Designing a nanobody against endoribonuclease L-PSP

The target is endoribonuclease L-PSP from Chaetothyriales, and the sequence used here may be one domain of the protein.

Target sequence: MSDSNGLTKVFTKNACPPAGPYSQAIKAAGQVWVAGQIPADEQGNLVTGSIAQKTEQCCKNLKAILEEAGSGIEKTVRIGVFLSDMQYFKEMNGEYEKWFTHKPARTCVAVKQLPLGVDVEIEAIAIQ

The site is made of target loops, and the binder is a nanobody (VHH).

Starting design: EVQLVESGGGLVRAGGSLRLSCAASLRIDMSRIRLLGWFRQDPGKEREFVAAIPARVNIKSYPDSVKGRFTISKDNARNAVYLQMNNLKPEDTAVYYCAVGFNLYVGPENYDYWGQGTQVTVSS

Predicted starting complex, target first:
Amino acid sequence: MSDSNGLTKVFTKNACPPAGPYSQAIKAAGQVWVAGQIPADEQGNLVTGSIAQKTEQCCKNLKAILEEAGSGIEKTVRIGVFLSDMQYFKEMNGEYEKWFTHKPARTCVAVKQLPLGVDVEIEAIAIQ
Amino acid sequence: EVQLVESGGGLVRAGGSLRLSCAASLRIDMSRIRLLGWFRQDPGKEREFVAAIPARVNIKSYPDSVKGRFTISKDNARNAVYLQMNNLKPEDTAVYYCAVGFNLYVGPENYDYWGQGTQVTVSS
Repeated sequence: MSDSNGLTKVFTKNACPPAGPYSQAIKAAGQVWVAGQIPADEQGNLVTGSIAQKTEQCCKNLKAILEEAGSGIEKTVRIGVFLSDMQYFKEMNGEYEKWFTHKPARTCVAVKQLPLGVDVEIEAIAIQ
Repeated sequence: EVQLVESGGGLVRAGGSLRLSCAASLRIDMSRIRLLGWFRQDPGKEREFVAAIPARVNIKSYPDSVKGRFTISKDNARNAVYLQMNNLKPEDTAVYYCAVGFNLYVGPENYDYWGQGTQVTVSS
């Protein structure tokens, strides 16, 4: 539902629920602005195992949120990838490329901390 | 003005179990808390992250050293957080602290309130 500023909050039960004061995504100005997704499923379980599996879960969350917004992975234009260590880059990228075959703009960096001690977080901007 | 009180520590043989409890003082405004956690510390070392759970969602986080053996849970009605420790090992011996903070980051510098600690000793 759009407010007087043209902002529509997006929520789906098919992705990890928000843990803080933010929406899963905002629709505005013909775009969908998706909050960073950690590798937690819709039940709140953090994925254990490989960096590829964690990346996969982040992408599943992005897909679910984008589809709820009337968009899709194929409509993403900007991706931010945040890693706990650049040693994970190759494995992350191997999974990432299966999802983003249209090659949107990307930043990938390592950061000092990610929420809940996760190793990967991915945010996205897409067209509607 | 803010008190977190741990209980349930003690001496246990390797392979055994303990359940730690942490109760928050009624003076804490729990509506502002974002993360509840457990840490442990050996003398002369930095506090080690053990478990965390956000206040408003049921996402549980653990380091590899305790994953599968320890379980964090919360009871918002009682302003309490728990740590179930199973299959305890001598290397789990430490003072255990509960902590709460206003953000979702698990590093010890991100927690705003700490308990006094409870000793857990695991004998071989």

Numbering runs sequentially along each chain, without an antibody numbering scheme. The site takes in target residues C16 to P21, parts of the stretch from A40 to T48, and Q113 to G117. The starting binder meets it mainly through its CDR2 and CDR3 loops. Every structure and every change in binding described here is predicted, not measured. Each trial makes its swaps in the best design so far, called the reference, and is compared with it.

1. The swaps are Y105A and G107L, in CDR3. Binder Y105 lies against target Q113, L114 and P115, and the backbone of binder G107 hydrogen bonds to Q113. The pair is expected to weaken binding. A105 only grazes Q113, and L107 touches it without the hydrogen bond. Binder E109 also loses its bond to Q113, although the backbone of binder V106 gains one. Losing the broad ring is a likely cost, but the swaps are not separated.

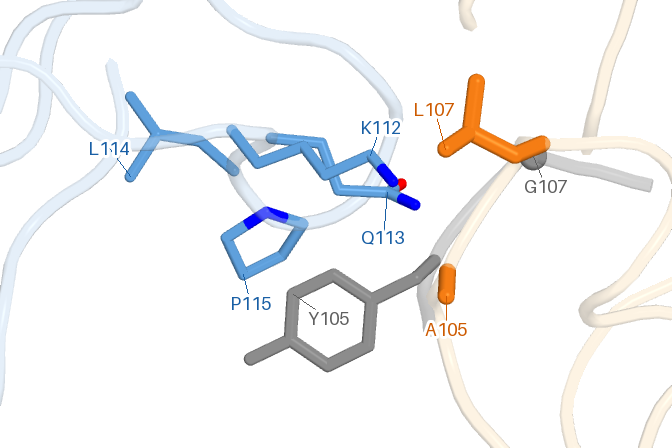
Y105A and G107L beside target K112 to P115, with old side chains in gray, new ones in orange and target residues in blue. These views use one predicted model apiece and draw its polar contacts as dashes; the text goes by what most predictions agree on, which may be fewer bonds.

2. The swap is R34Q, in CDR1, where the arginine just brushes target P21. As a result of R34Q, predicted affinity increases, and this design becomes the reference. Q34 settles against P21, and binder R56 gains contact with target G20. A shorter, uncharged side chain probably fits better beside the nonpolar proline, and may ease repulsion with R56.

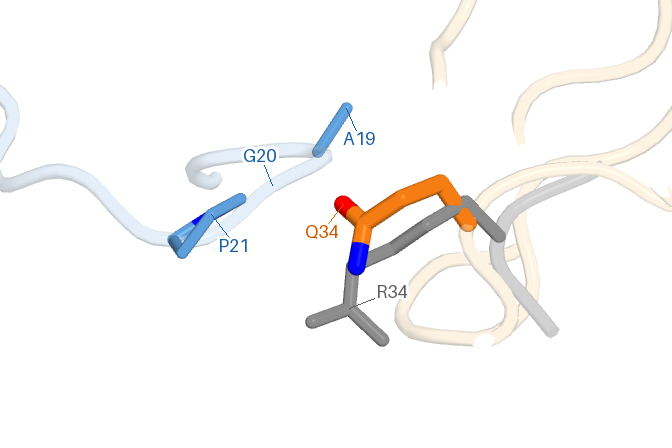
R34Q beside target A19, G20 and P21.

3. Under evaluation is Y105H, which replaces the CDR3 ring covering target Q113, L114 and P115. The resulting design is predicted to be a far looser binder than the reference. It cannot be placed reliably on the target, so there are no new contacts to read. Histidine is aromatic but smaller and more polar, which suggests that this patch needs the wider surface of tyrosine.

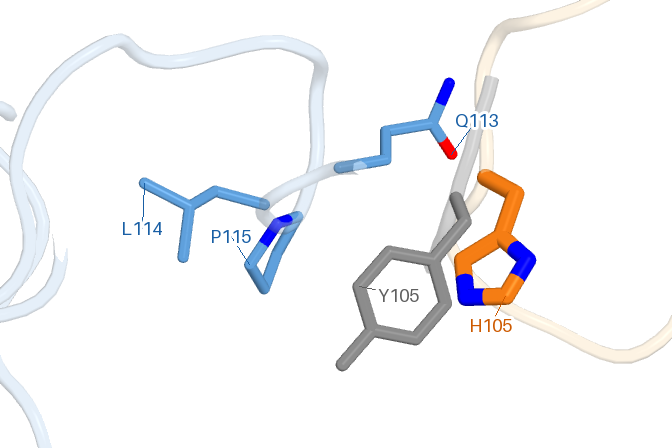
Y105H beside target Q113, L114 and P115.

4. The swaps are P54I and R56I, in CDR2. Binder P54 rests on target A19 and L116, while R56 lies along target G20 and P21 and hydrogen bonds to the G20 backbone. If both swaps are made, the binder is predicted to bind far worse. No dependable bound structure emerges. Isoleucine offers neither proline's backbone constraint nor arginine's hydrogen bonding, and either loss could matter.

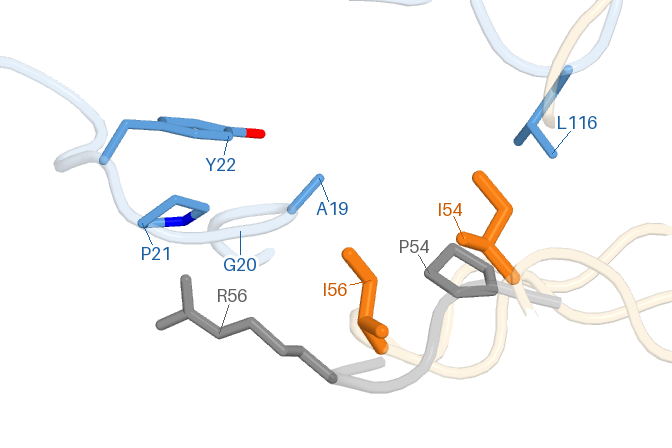
P54I and R56I beside target A19 to Y22 and L116.

5. The swaps are L35K in CDR1 and S61I in CDR2. Binder L35 scarcely reaches target L116, whereas S61 sits against it and hydrogen bonds to its backbone. Carrying both swaps, the modelled complex appears far less stable than the reference, and its geometry is uncertain. Isoleucine lacks the bonding hydroxyl, and lysine brings a charge near a hydrophobic leucine, so both are plausible causes.

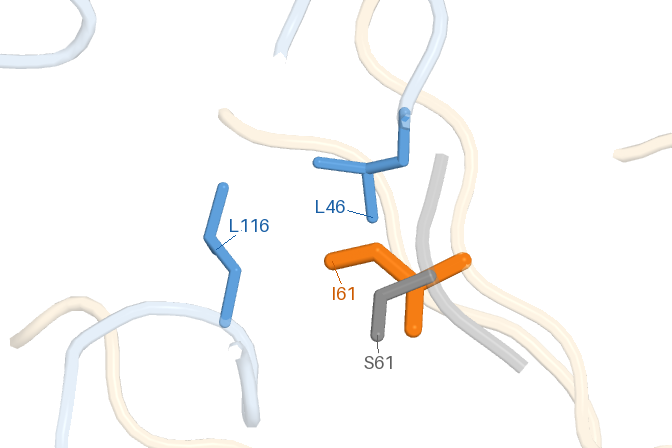
S61I beside target L46 and L116.

6. The swap is R56Y, at the CDR2 arginine that contacts target G20 and P21 and bonds to the G20 backbone. R56Y is expected to weaken binding. Y56 makes no lasting contact with the target. A stiff, bulky ring probably cannot follow this loop as the flexible arginine does.

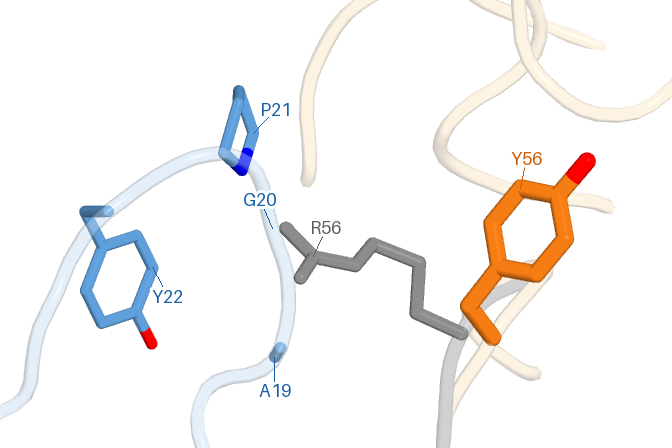
R56Y beside target A19 to Y22.

7. The swaps are P54V and R56D, replacing the CDR2 contacts with target A19 and L116 and with G20 and P21, respectively. As a result, predicted affinity decreases sharply, and the binder has no well-defined position. Valine may loosen a loop shaped by proline, and aspartate is short and cannot donate a side-chain hydrogen bond. As in trial 4, the cost cannot be assigned to one position.

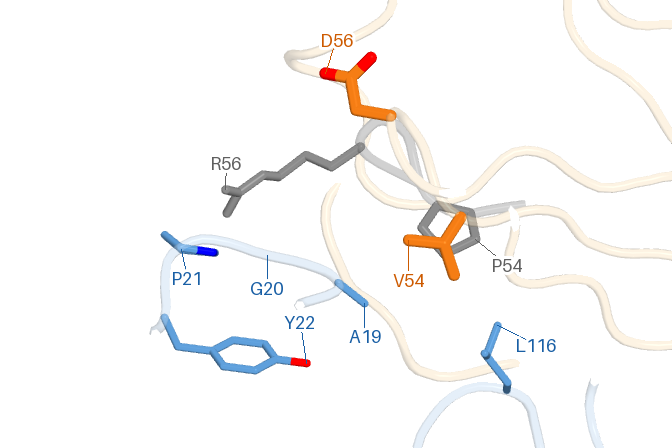
P54V and R56D beside target A19 to Y22 and L116.

8. Under evaluation are Y105G and V106I, in CDR3, where Y105 spans target Q113 to P115 and V106 touches target L116. The result is a looser predicted binder than the reference. G105 only skims Q113, while I106 touches L116 and G117 and bonds to Q113 through its backbone. Elsewhere, binder S61 loses its packing against L116, L104 its contact with target A19, and E109 its bond to Q113. Removal of the ring is the likely cause, in keeping with the other Y105 swaps.

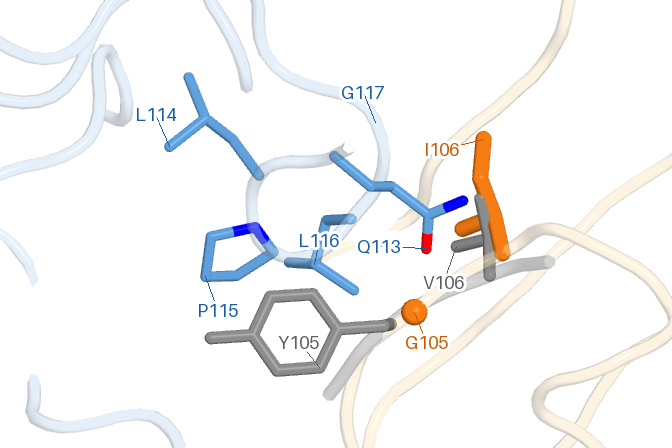
Y105G and V106I beside target Q113 to G117.

9. The swap is V106I alone, at the CDR3 valine resting on target L116. If it is made, the binder is predicted to bind about equally well, so the reference stays. I106 keeps L116 and extends to target G117. The extra carbon seems tolerated without clear benefit, which points to Y105G as the problem in trial 8.

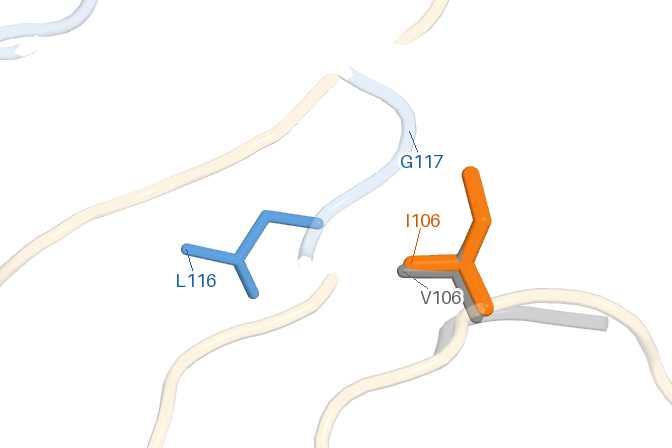
V106I beside target L116 and G117.

10. The swap is V57A, in CDR2, where the valine contacts target P17 and A19. Carrying V57A, the modelled complex appears about as stable as the reference, and the swap is not kept. A57 retains A19 but no longer reaches P17, suggesting that the P17 contact contributes little.

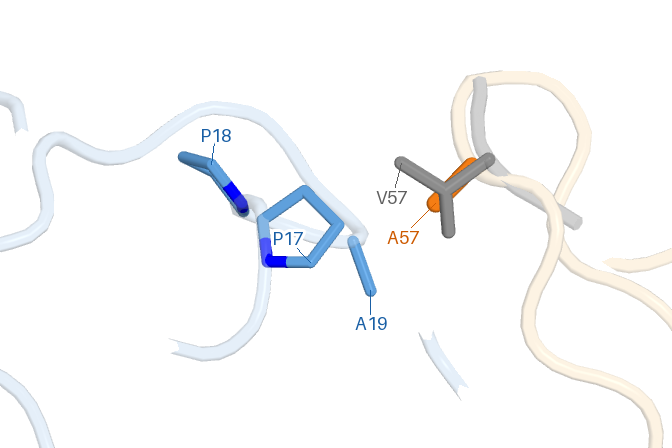
V57A beside target P17, P18 and A19.

11. The swaps are V106I and Y111W, in CDR3. Binder V106 touches target L116, and Y111 has no persistent target contact. The pair is expected to improve binding, and both swaps enter the reference. I106 again adds target G117, binder S61 loses its packing against L116, and W111 makes no steady contact either. Since V106I alone changes little, the gain seems to need Y111W, by itself or in combination. The contacts do not explain why, though tryptophan might support the shape of CDR3.

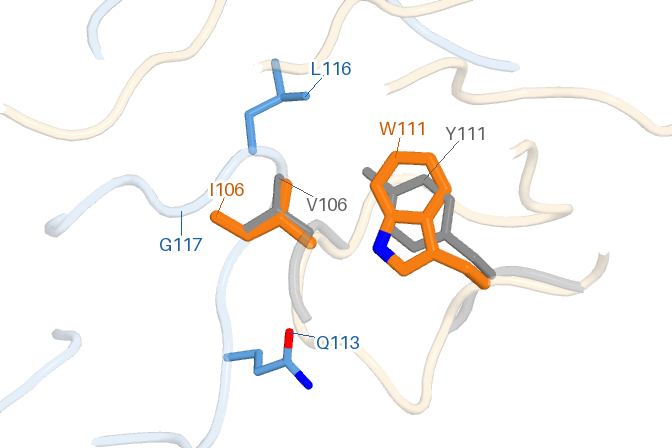
V106I and Y111W with target Q113, L116 and G117.

12. The swaps are V57A in CDR2 and D112N in CDR3. Binder V57 meets target P17 and A19, while D112 has no regular partner on the target. As a result of the pair, predicted affinity increases, and both are carried forward. A57 keeps only A19, and N112 gains no lasting contact, so the interface offers no explanation. The neutral result in trial 10 hints that removing the D112 charge helps, but that trial uses a different reference.

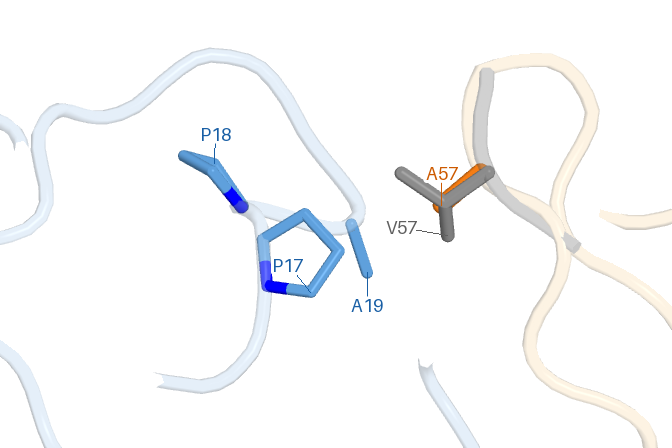
V57A beside target P17 to A19.

13. Under evaluation are R56A in CDR2 and G107A in CDR3. In this reference, binder R56 only skims target P18 to P21, and the G107 backbone bonds to target Q113. The resulting binder is predicted to be about as tight as the reference, which stays. A56 lightly touches P18 to G20, and A107 keeps the backbone bond. Binder Q34 gains packing against P21, while A57 loses target A19, framework K67 loses target T48, and E109 loses its bond to Q113. With its G20 bond already gone, the arginine probably has little left to contribute.

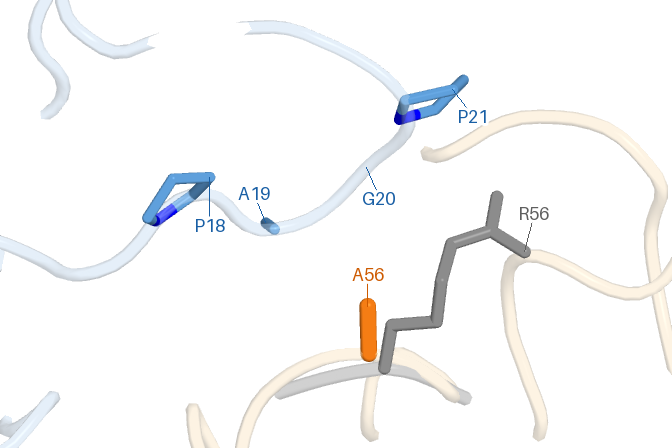
R56A beside target P18 to P21.

14. The swaps are S61W in CDR2 and L104Y in CDR3. Binder S61 touches target L116 and bonds to its backbone. Binder L104 contacts target A19 and P115 and shares a backbone-to-backbone hydrogen bond with L116. If both swaps are made, the binder is expected to bind far worse. No reliable arrangement of the complex is found. Large rings may crowd the close approach that these bonds require, though neither swap is isolated.

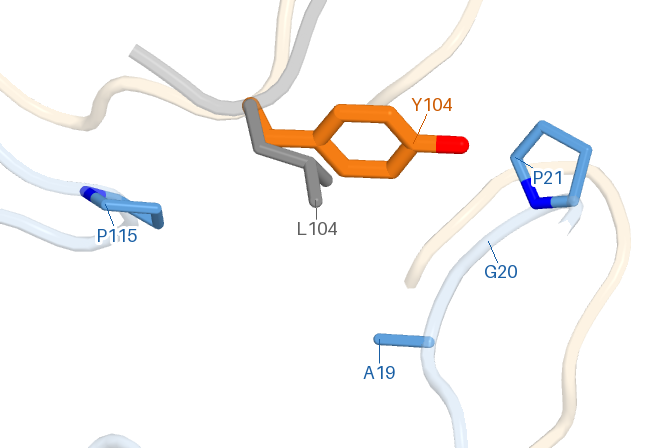
L104Y beside target A19, G20, P21 and P115.

15. The swaps are P54Y in CDR2 and I106E in CDR3. Binder P54 lies against target A19 and L116, and I106 against L116 and G117. Carrying both, the computed complex appears far less stable than the reference, and the binder's placement is unresolved. A bulky ring and a carboxylate probably disrupt the nonpolar enclosure of L116, but their shares are unknown.

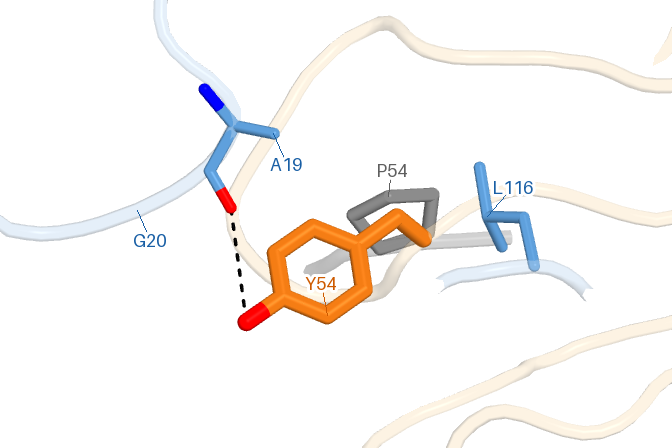
P54Y beside target A19, G20 and L116.

The best design is that of trial 12, carrying R34Q, V57A, V106I, Y111W and D112N. It is predicted to bind far better than the start, and its interface is modelled with confidence.

Final design: EVQLVESGGGLVRAGGSLRLSCAASLRIDMSRIQLLGWFRQDPGKEREFVAAIPARANIKSYPDSVKGRFTISKDNARNAVYLQMNNLKPEDTAVYYCAVGFNLYIGPENWNYWGQGTQVTVSS

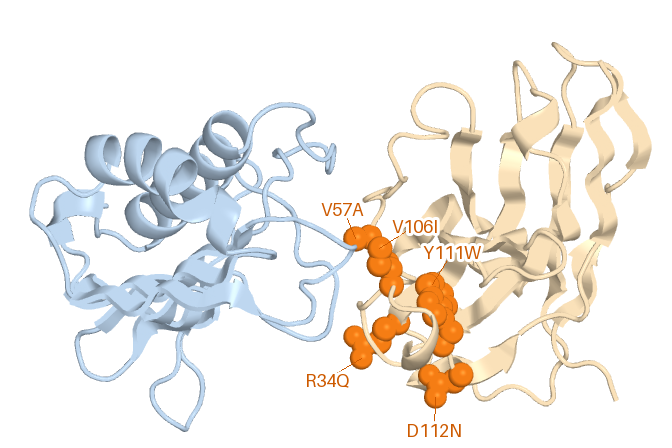
The final complex, with the target in pale blue, the binder in pale orange and side chains that differ from the start as orange spheres.

The predictions favor a binder that surrounds target L116 with compact nonpolar side chains. Binder P54, I59 and I106 do this, with valine about as good at 106 when compared alone. I59, never varied, also reaches target C16, G44 and L46. The L116 backbone is held by the small, polar binder S61 and by the backbone of L104, whose aliphatic side chain meets target A19 and P115. Binder position 105 favors tyrosine over every replacement tried, its ring covering target Q113 to P115. Target Q113 also takes hydrogen bonds from the binder's G107 backbone and from polar E109 and N110.

Around this core, the predictions favor glutamine over arginine at binder 34, accept alanine at 57, and favor the designs with W111 and N112 for reasons the contacts do not reveal. Binder 56 prefers arginine to tyrosine, yet tolerates alanine alongside G107A once its contacts have faded. The clearest thing to avoid is shrinking Y105. On the evidence of paired swaps only, the predictions also disfavor replacing P54 or S61 and bringing charges or large rings close to target L116.